# Designing a Nanobody Against the Sulfur Carrier Protein ThiS

The target is ThiS, a small bacterial protein that carries sulfur for thiamin synthesis. The sequence shown may be one domain of it.

Target sequence: MPTLVLNGEPHPFTPGTTVGALVASLGLDPRQVAVERNREIVPRATYDQTELVDGDRLEVVTFVGGG

The binder is a nanobody, which meets its target through three loops, CDR1, CDR2 and CDR3.

Starting binder sequence: QVQLQESGGGLVQAGGSLRLSCAASGGASRLGAMAWFRQAPGKAREFAAGIDYIDETIDYEDSVKGRFTISRDNAKNTMYLQMNSLKPEDTAVYYCAARDMYGPGILDDPDSVDYWGKGTQVTVSS

The predicted pose of the binder on its target:
Amino acid sequence: MPTLVLNGEPHPFTPGTTVGALVASLGLDPRQVAVERNREIVPRATYDQTELVDGDRLEVVTFVGGG
Amino acid sequence: QVQLQESGGGLVQAGGSLRLSCAASGGASRLGAMAWFRQAPGKAREFAAGIDYIDETIDYEDSVKGRFTISRDNAKNTMYLQMNSLKPEDTAVYYCAARDMYGPGILDDPDSVDYWGKGTQVTVSS
């Protein structure tokens, strides 16, 4: 089973899972988060087209202030 | 840790053009927004142009719209400001600004800036 590192912790995932699906699986609102994948910001518009790959390193954060 | 270095400033005649660069280093891949601020003599540091990498939006202060274009090069962690049709009123120190990925939207409030560059002087002669 492929595994990514999510916020420093191993996280198994199903092949074909997107960044958008991952954010939803964590119970997070995509309008209230930012995602960095492999040291690059993932633009929000691309969440549903960005497929996770075995060994990906993700940081998923919630915004501190309102926007 | 994160360091911003501006370049491309100088002296130019009114109507001329300059291109400013801001190179980010020291962990720069985590920046969610970058912007240019400018400070004219005797004035406060004011927003000029900004880019939000999370929502892929760009905004400009009204007096520079249509003359200034902000852009970036992801491969080099570099932001640019192309300044055309320069006026004496554009004379200022131009500062690169950046914010970590923890805040949404255009970086138009100096109090929300996490990292400042040292500034580059732009002087537009009449």

Residues are numbered sequentially along each chain as shown. Every structure and effect described here is computed, not measured: each effect rests on how a structure prediction model scores the interface.

The site on the target combines a greasy patch with charged surroundings. A34, V35, I41, V61, F63 and V64 supply the hydrophobic surface, while E36, R39 and R44 supply charge. In the starting design, binder M101 in CDR3 packs against A34, V35, E36, I41 and V61. Next to it, Y102 packs on V61 and pairs backbone to backbone with V64, and P104 rests on F63 and G67. From CDR2, I54 packs on A34 and F63 and shares a backbone hydrogen bond with R44, D55 forms a salt bridge with R44, and E56 packs on P43. From CDR1, S29 hydrogen-bonds to the backbone of R39, and R30 forms a salt bridge with E36.

This design is the first baseline. Each variant is compared with the baseline of its moment and replaces it only if it is predicted to be better.

## 1. S29D, R30K, Y53P and Y102F

This variant changes two CDR1 residues, one in CDR2 and one in CDR3. The result is a large predicted loss, and the baseline stands. Before the change, S29 holds the backbone of R39, R30 pairs with E36, Y53 lightly touches I41 and P43, and Y102 packs on V61. Afterwards the model settles on no trustworthy placement, so the new contacts cannot be read. Proline's rigidity may disturb CDR2, but the four substitutions cannot be separated.

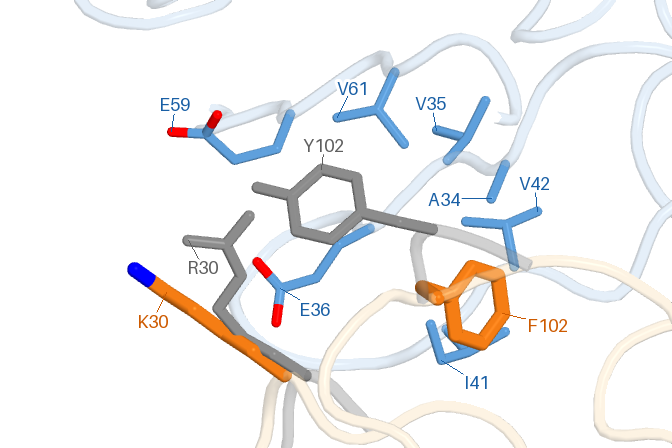
Y102F and R30K laid onto the earlier design's pose, with old side chains gray, new ones orange and target residues, including E36, E59 and V61, blue. Each close-up shows one of several predicted models, with close polar atoms joined by dashes; a bond that most other predictions lack is treated as absent in the text.

## 2. Y102R

Here a single CDR3 substitution replaces an aromatic ring with a long, positively charged chain. It brings a plain predicted loss, so Y102 stays. The tyrosine packs on V61 and its backbone pairs with V64; for the arginine, no dependable pose emerges. The contacts do not explain the drop, since nothing shows where the new side chain would go.

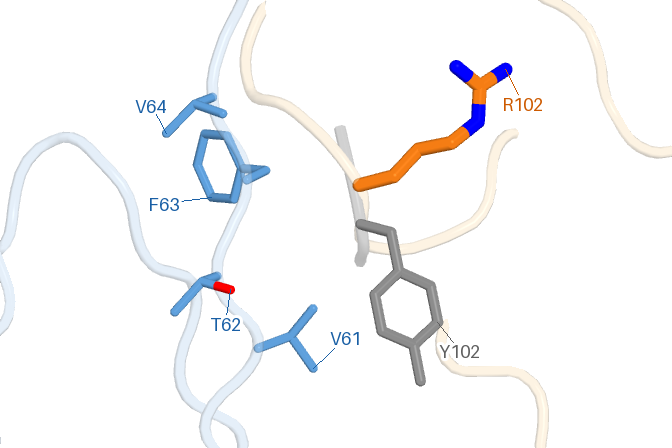
Y102R, shown with target residues V61, T62, F63 and V64.

## 3. S29G, Y53F, G103Y and S112E

This variant touches all three loops. It earns a large predicted gain and becomes the baseline, carrying all four substitutions forward. G29 gives up the serine's hydrogen bond to R39 and only grazes E36, R39, E40 and I41. F53 now packs on I41, where Y53 made slight contact, and Y103 packs on V64, where G103 merely brushed F63. R30 adds a salt bridge with E59 but loses its packing on E36. Position 112 has no steady contact before or after. The added aromatic surface against I41 and V64 probably helps, though the four changes are not isolated.

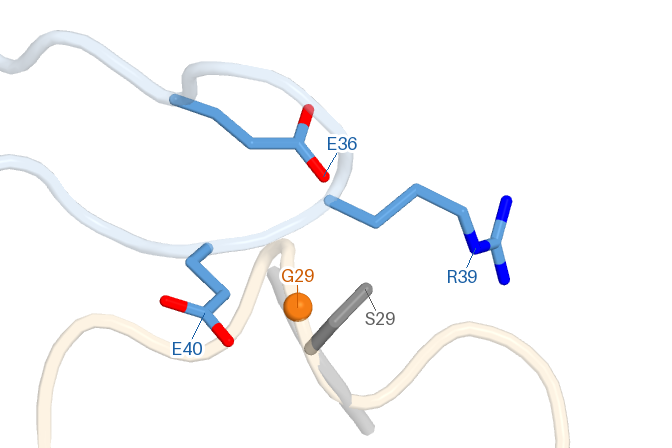
S29G, shown with target residues E36, R39 and E40.

## 4. G27E

A glycine in CDR1 becomes a negatively charged glutamate. The outcome is a plain predicted gain, and E27 joins the baseline. G27 has no steady contact with the target, whereas E27 lightly touches R39, and R30 regains its packing on E36. Opposite charges on E27 and R39 may favor the change, even though the contact is slight.

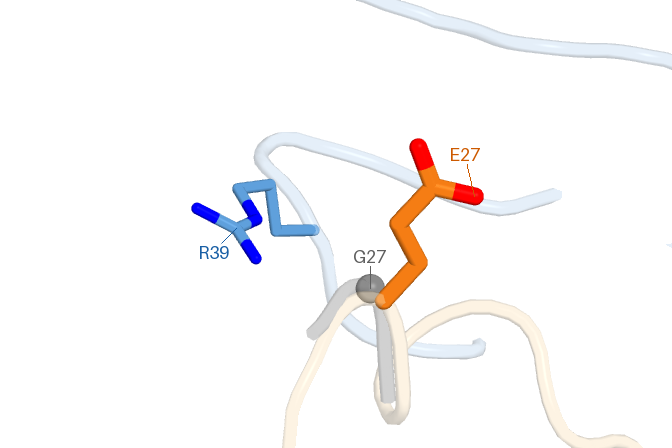
G27E, shown with target residue R39.

## 5. G29D, L31E, I54L and Y103K

Two acidic residues enter CDR1, while CDR2 and CDR3 take one substitution each. A large predicted loss follows, and none is kept. In the baseline, G29 and L31 make only light contacts, I54 packs on A34 and F63, and Y103 packs on V64. The variant yields no reliable pose. Charge placed near hydrophobic I41 and V64, by L31E and Y103K, is a possible cause, but the combination hides each contribution.

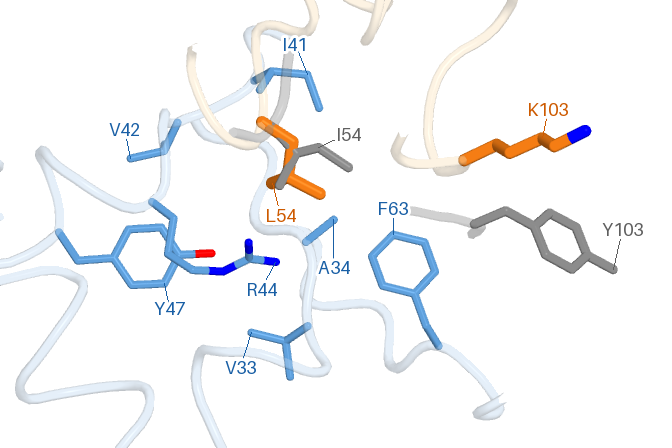
I54L and Y103K, shown with target residues including A34, I41, R44 and F63.

## 6. R30N

This substitution removes the positive charge at position 30 of CDR1. The predicted loss is large, so R30 remains. The arginine packs on E36 and forms a salt bridge with it; the asparagine comes with no pose worth trusting. Asparagine is polar but neutral and cannot form that salt bridge, which probably accounts for at least part of the loss.

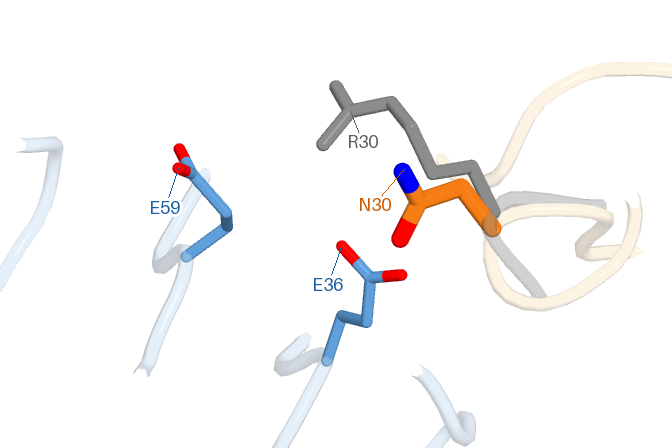
R30N laid onto the earlier design's pose, shown with target residues E36 and E59.

## 7. L31V

One hydrophobic residue in CDR1 replaces another, slightly larger one. Small as the change looks, it causes a large predicted loss, and L31 is retained. Both side chains only graze I41. The differences appear next door: R30 loses its packing and salt bridge with E36, and M101 no longer packs on V35. Valine's smaller size may let the neighboring residues shift, though the direct contact does not show why the effect is so big.

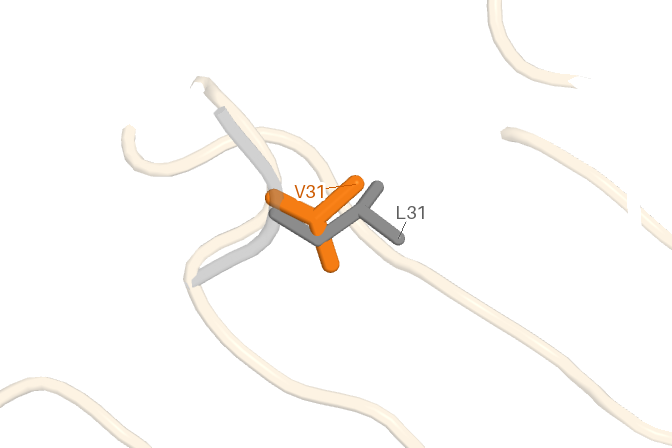
L31V, with no target residue close enough to be drawn.

## 8. Y102R

The substitution from the second variant returns, now on a baseline that carries G29, F53, Y103, E112 and E27. This time it gives a plain predicted gain, and R102 is carried forward. Tyrosine and arginine make the same listed contacts: packing on V61 and V64, and a backbone pairing with V64. M101 gains packing on E59, while R30 loses its packing and salt bridge with E36. The reversal suggests that position 102 depends on its surroundings, but the contacts do not reveal which earlier change matters.

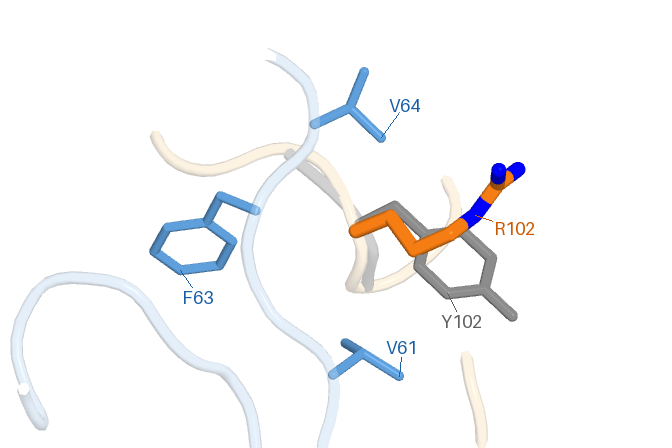
Y102R on the later baseline, shown with target residues V61, F63 and V64.

## 9. R30S

Position 30 is tested again, with a small, neutral serine. This is a large predicted loss, and the arginine stays. In the current baseline R30 only grazes E36, I41, E59 and V61, while S30 forms a hydrogen bond with E36. Even so, F53 loses I41, M101 loses E59, and R102 loses its backbone pairing with V64. The positive charge near E36 and E59 may matter more than the light contacts suggest.

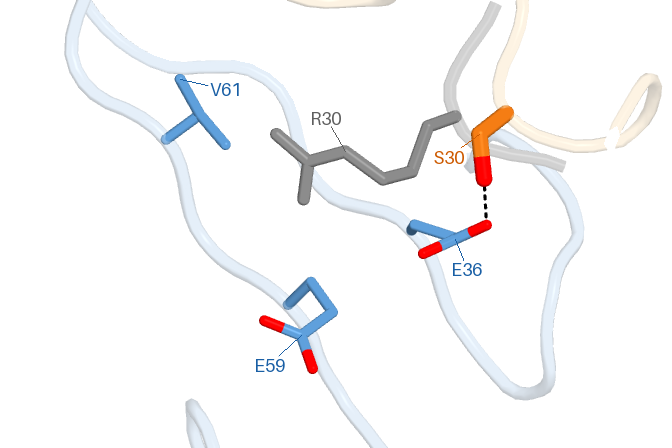
R30S, shown with target residues E36, E59 and V61.

## 10. R30V, L31V, M101L and P104W

Two substitutions fall in CDR1 and two in CDR3. Together they produce a large predicted loss, leaving the baseline unchanged. M101 had packed on A34, E36, I41, E59 and V61, and P104 on F63; no confident arrangement replaces them. R30V again removes the positive charge, which may contribute, as R30N and R30S both fare badly alone. M101L and P104W cannot be judged separately.

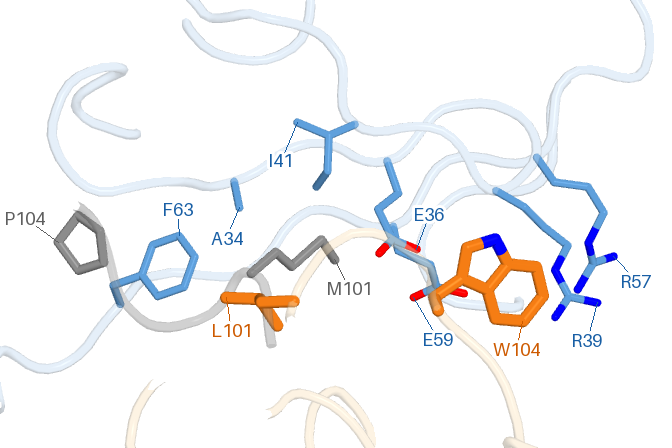
M101L and P104W, shown with target residues including A34, I41, E59 and F63.

## 11. R30W, D55E, E56D and P104Y

This variant spans all three loops, with two substitutions that preserve negative charge but alter side-chain length. The predicted loss is large, and nothing is adopted. The baseline has D55 in a salt bridge with R44, E56 packed on P43, and P104 on F63, but the model commits to no new pose. Losing the charge of R30 is a plausible contributor; the roles of D55E, E56D and P104Y stay unresolved.

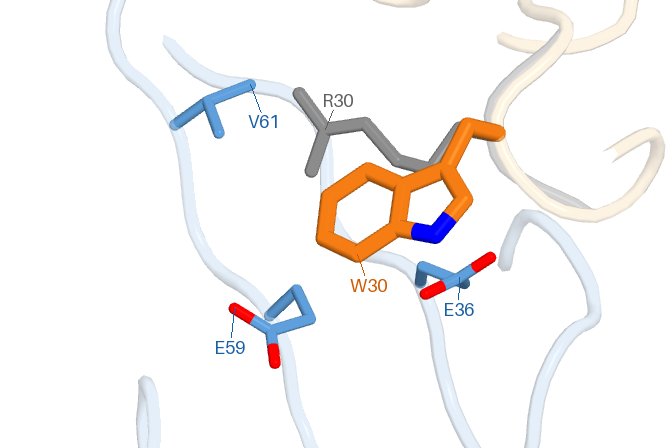
R30W, shown with target residues E36, E59 and V61.

## 12. Y103F

The substitution strips the hydroxyl from the CDR3 tyrosine while keeping its ring. There is essentially no predicted change, and Y103 is kept. Both residues pack on V64. The aromatic ring probably does the useful work here, with the hydroxyl adding little.

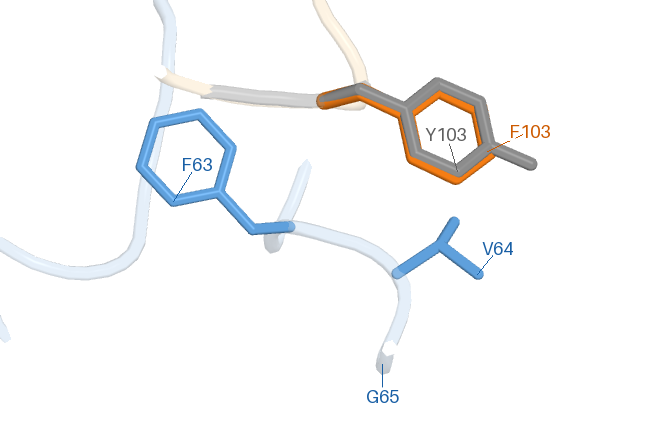
Y103F, shown with target residues F63, V64 and G65.

## 13. F53Y

This is the opposite exchange, adding a hydroxyl to the ring in CDR2. Again the prediction is level with the baseline, which keeps F53. Either residue packs on I41, so the shared ring seems to matter more than the hydroxyl.

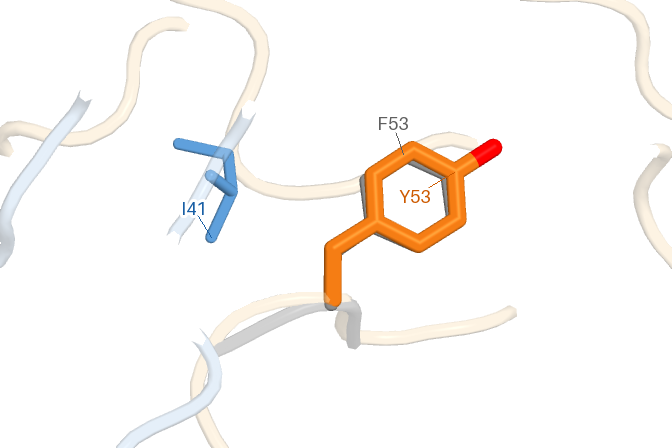
F53Y, shown with target residue I41.

## 14. R102H

Histidine takes the place of arginine in CDR3. The variant shows a plain predicted loss, and R102 stays. Packing on V61 and V64 and the backbone pairing with V64 all persist, but M101 loses its packing on E59. Histidine is shorter and usually carries less positive charge, which may make it a weaker substitute.

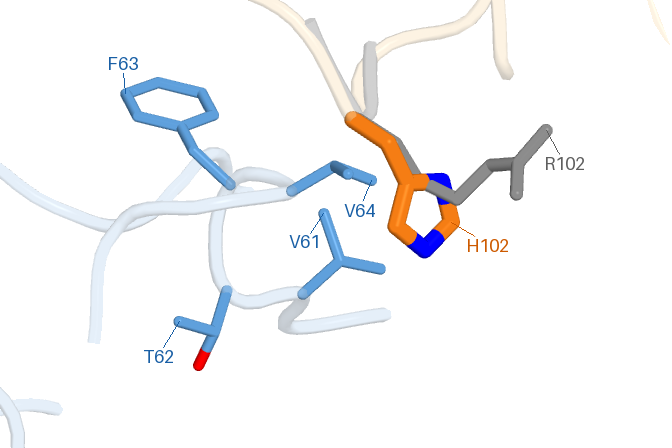
R102H, shown with target residues V61, T62, F63 and V64.

## 15. R30K, I54F, Y103L and P104A

One substitution preserves positive charge in CDR1, and three reshape hydrophobic contacts in CDR2 and CDR3. The variant suffers a large predicted loss and is set aside. I54 had packed on A34 and F63, Y103 on V64, and P104 on F63, yet no replacement pose is dependable. Phenylalanine's extra bulk at 54 may fit poorly, but the result cannot be assigned to any one change.

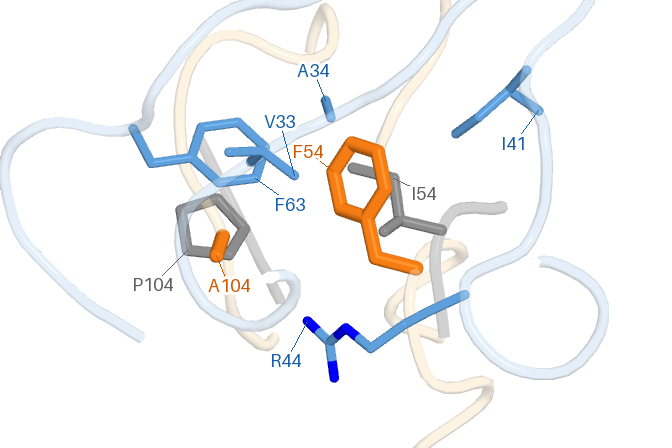
I54F and P104A, shown with target residues including A34, I41, R44 and F63.

## 16. I54M, M101L, R102V and P104Y

The substitutions cover four residues that line the greasy patch. They lead to a large predicted loss, and the baseline holds. It has I54 on A34 and F63, M101 across A34, E36, I41, E59 and V61, R102 on V61 and V64, and P104 on F63. The variant gives no secure pose. Losing the charge at 102 may contribute, in keeping with R102H, but the other three changes obscure its share.

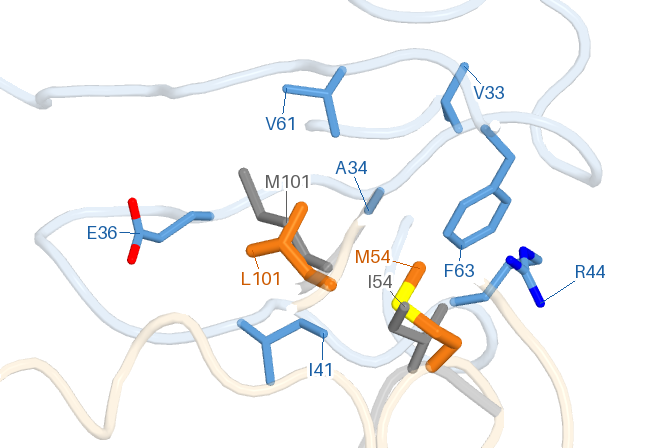
I54M and M101L, shown with target residues including A34, I41, V61 and F63.

## The best design

The best design is the one reached with Y102R on the later baseline. It carries G27E, S29G, Y53F, Y102R, G103Y and S112E, and shows a large predicted gain over the start.

Final binder sequence: QVQLQESGGGLVQAGGSLRLSCAASGEAGRLGAMAWFRQAPGKAREFAAGIDFIDETIDYEDSVKGRFTISRDNAKNTMYLQMNSLKPEDTAVYYCAARDMRYPGILDDPDEVDYWGKGTQVTVSS

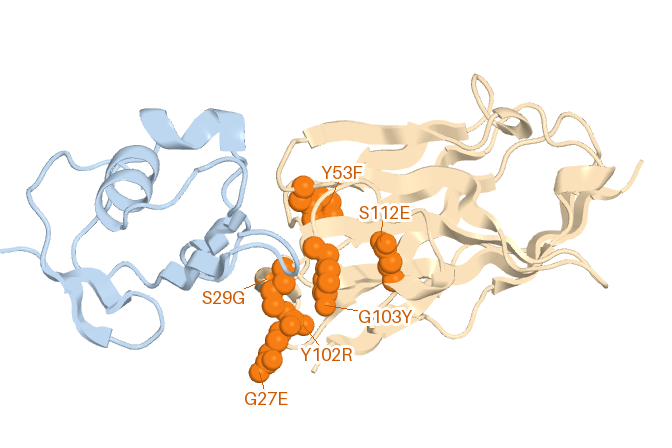
The whole final complex, with the target pale blue, the binder pale orange and the side chains that differ from the start as orange spheres.

## What this target wants from a binder

The predictions favor a hydrophobic core bordered by well-placed charge. M101 spans A34, I41 and V61, and I54 covers A34 and F63. Their replacements fail only in combinations, so keeping both is the cautious choice, not a proven need. The same doubt applies to P104 on F63, D55 beside R44, and E56 on P43.

Positions 53 and 103 favor aromatic rings, facing I41 and V64. Phenylalanine and tyrosine are predicted to serve about equally well at each, while proline at 53 and lysine or leucine at 103 appear only in losing combinations.

Position 30 favors arginine, near E36 and E59. Asparagine and serine each bring a large predicted loss alone, so a neutral residue is best avoided; lysine remains untested by itself. Leucine is favored at 31, where even valine is costly. Glutamate at 27, near R39, is a modest addition with a plain predicted benefit.

Position 102 teaches caution. Arginine loses to tyrosine in the starting design but beats it in the later one, where histidine also falls short. A substitution that fails once may deserve another test after its neighbors change. Glycine at 29 and glutamate at 112 arrive within a successful group, so their own value is unknown.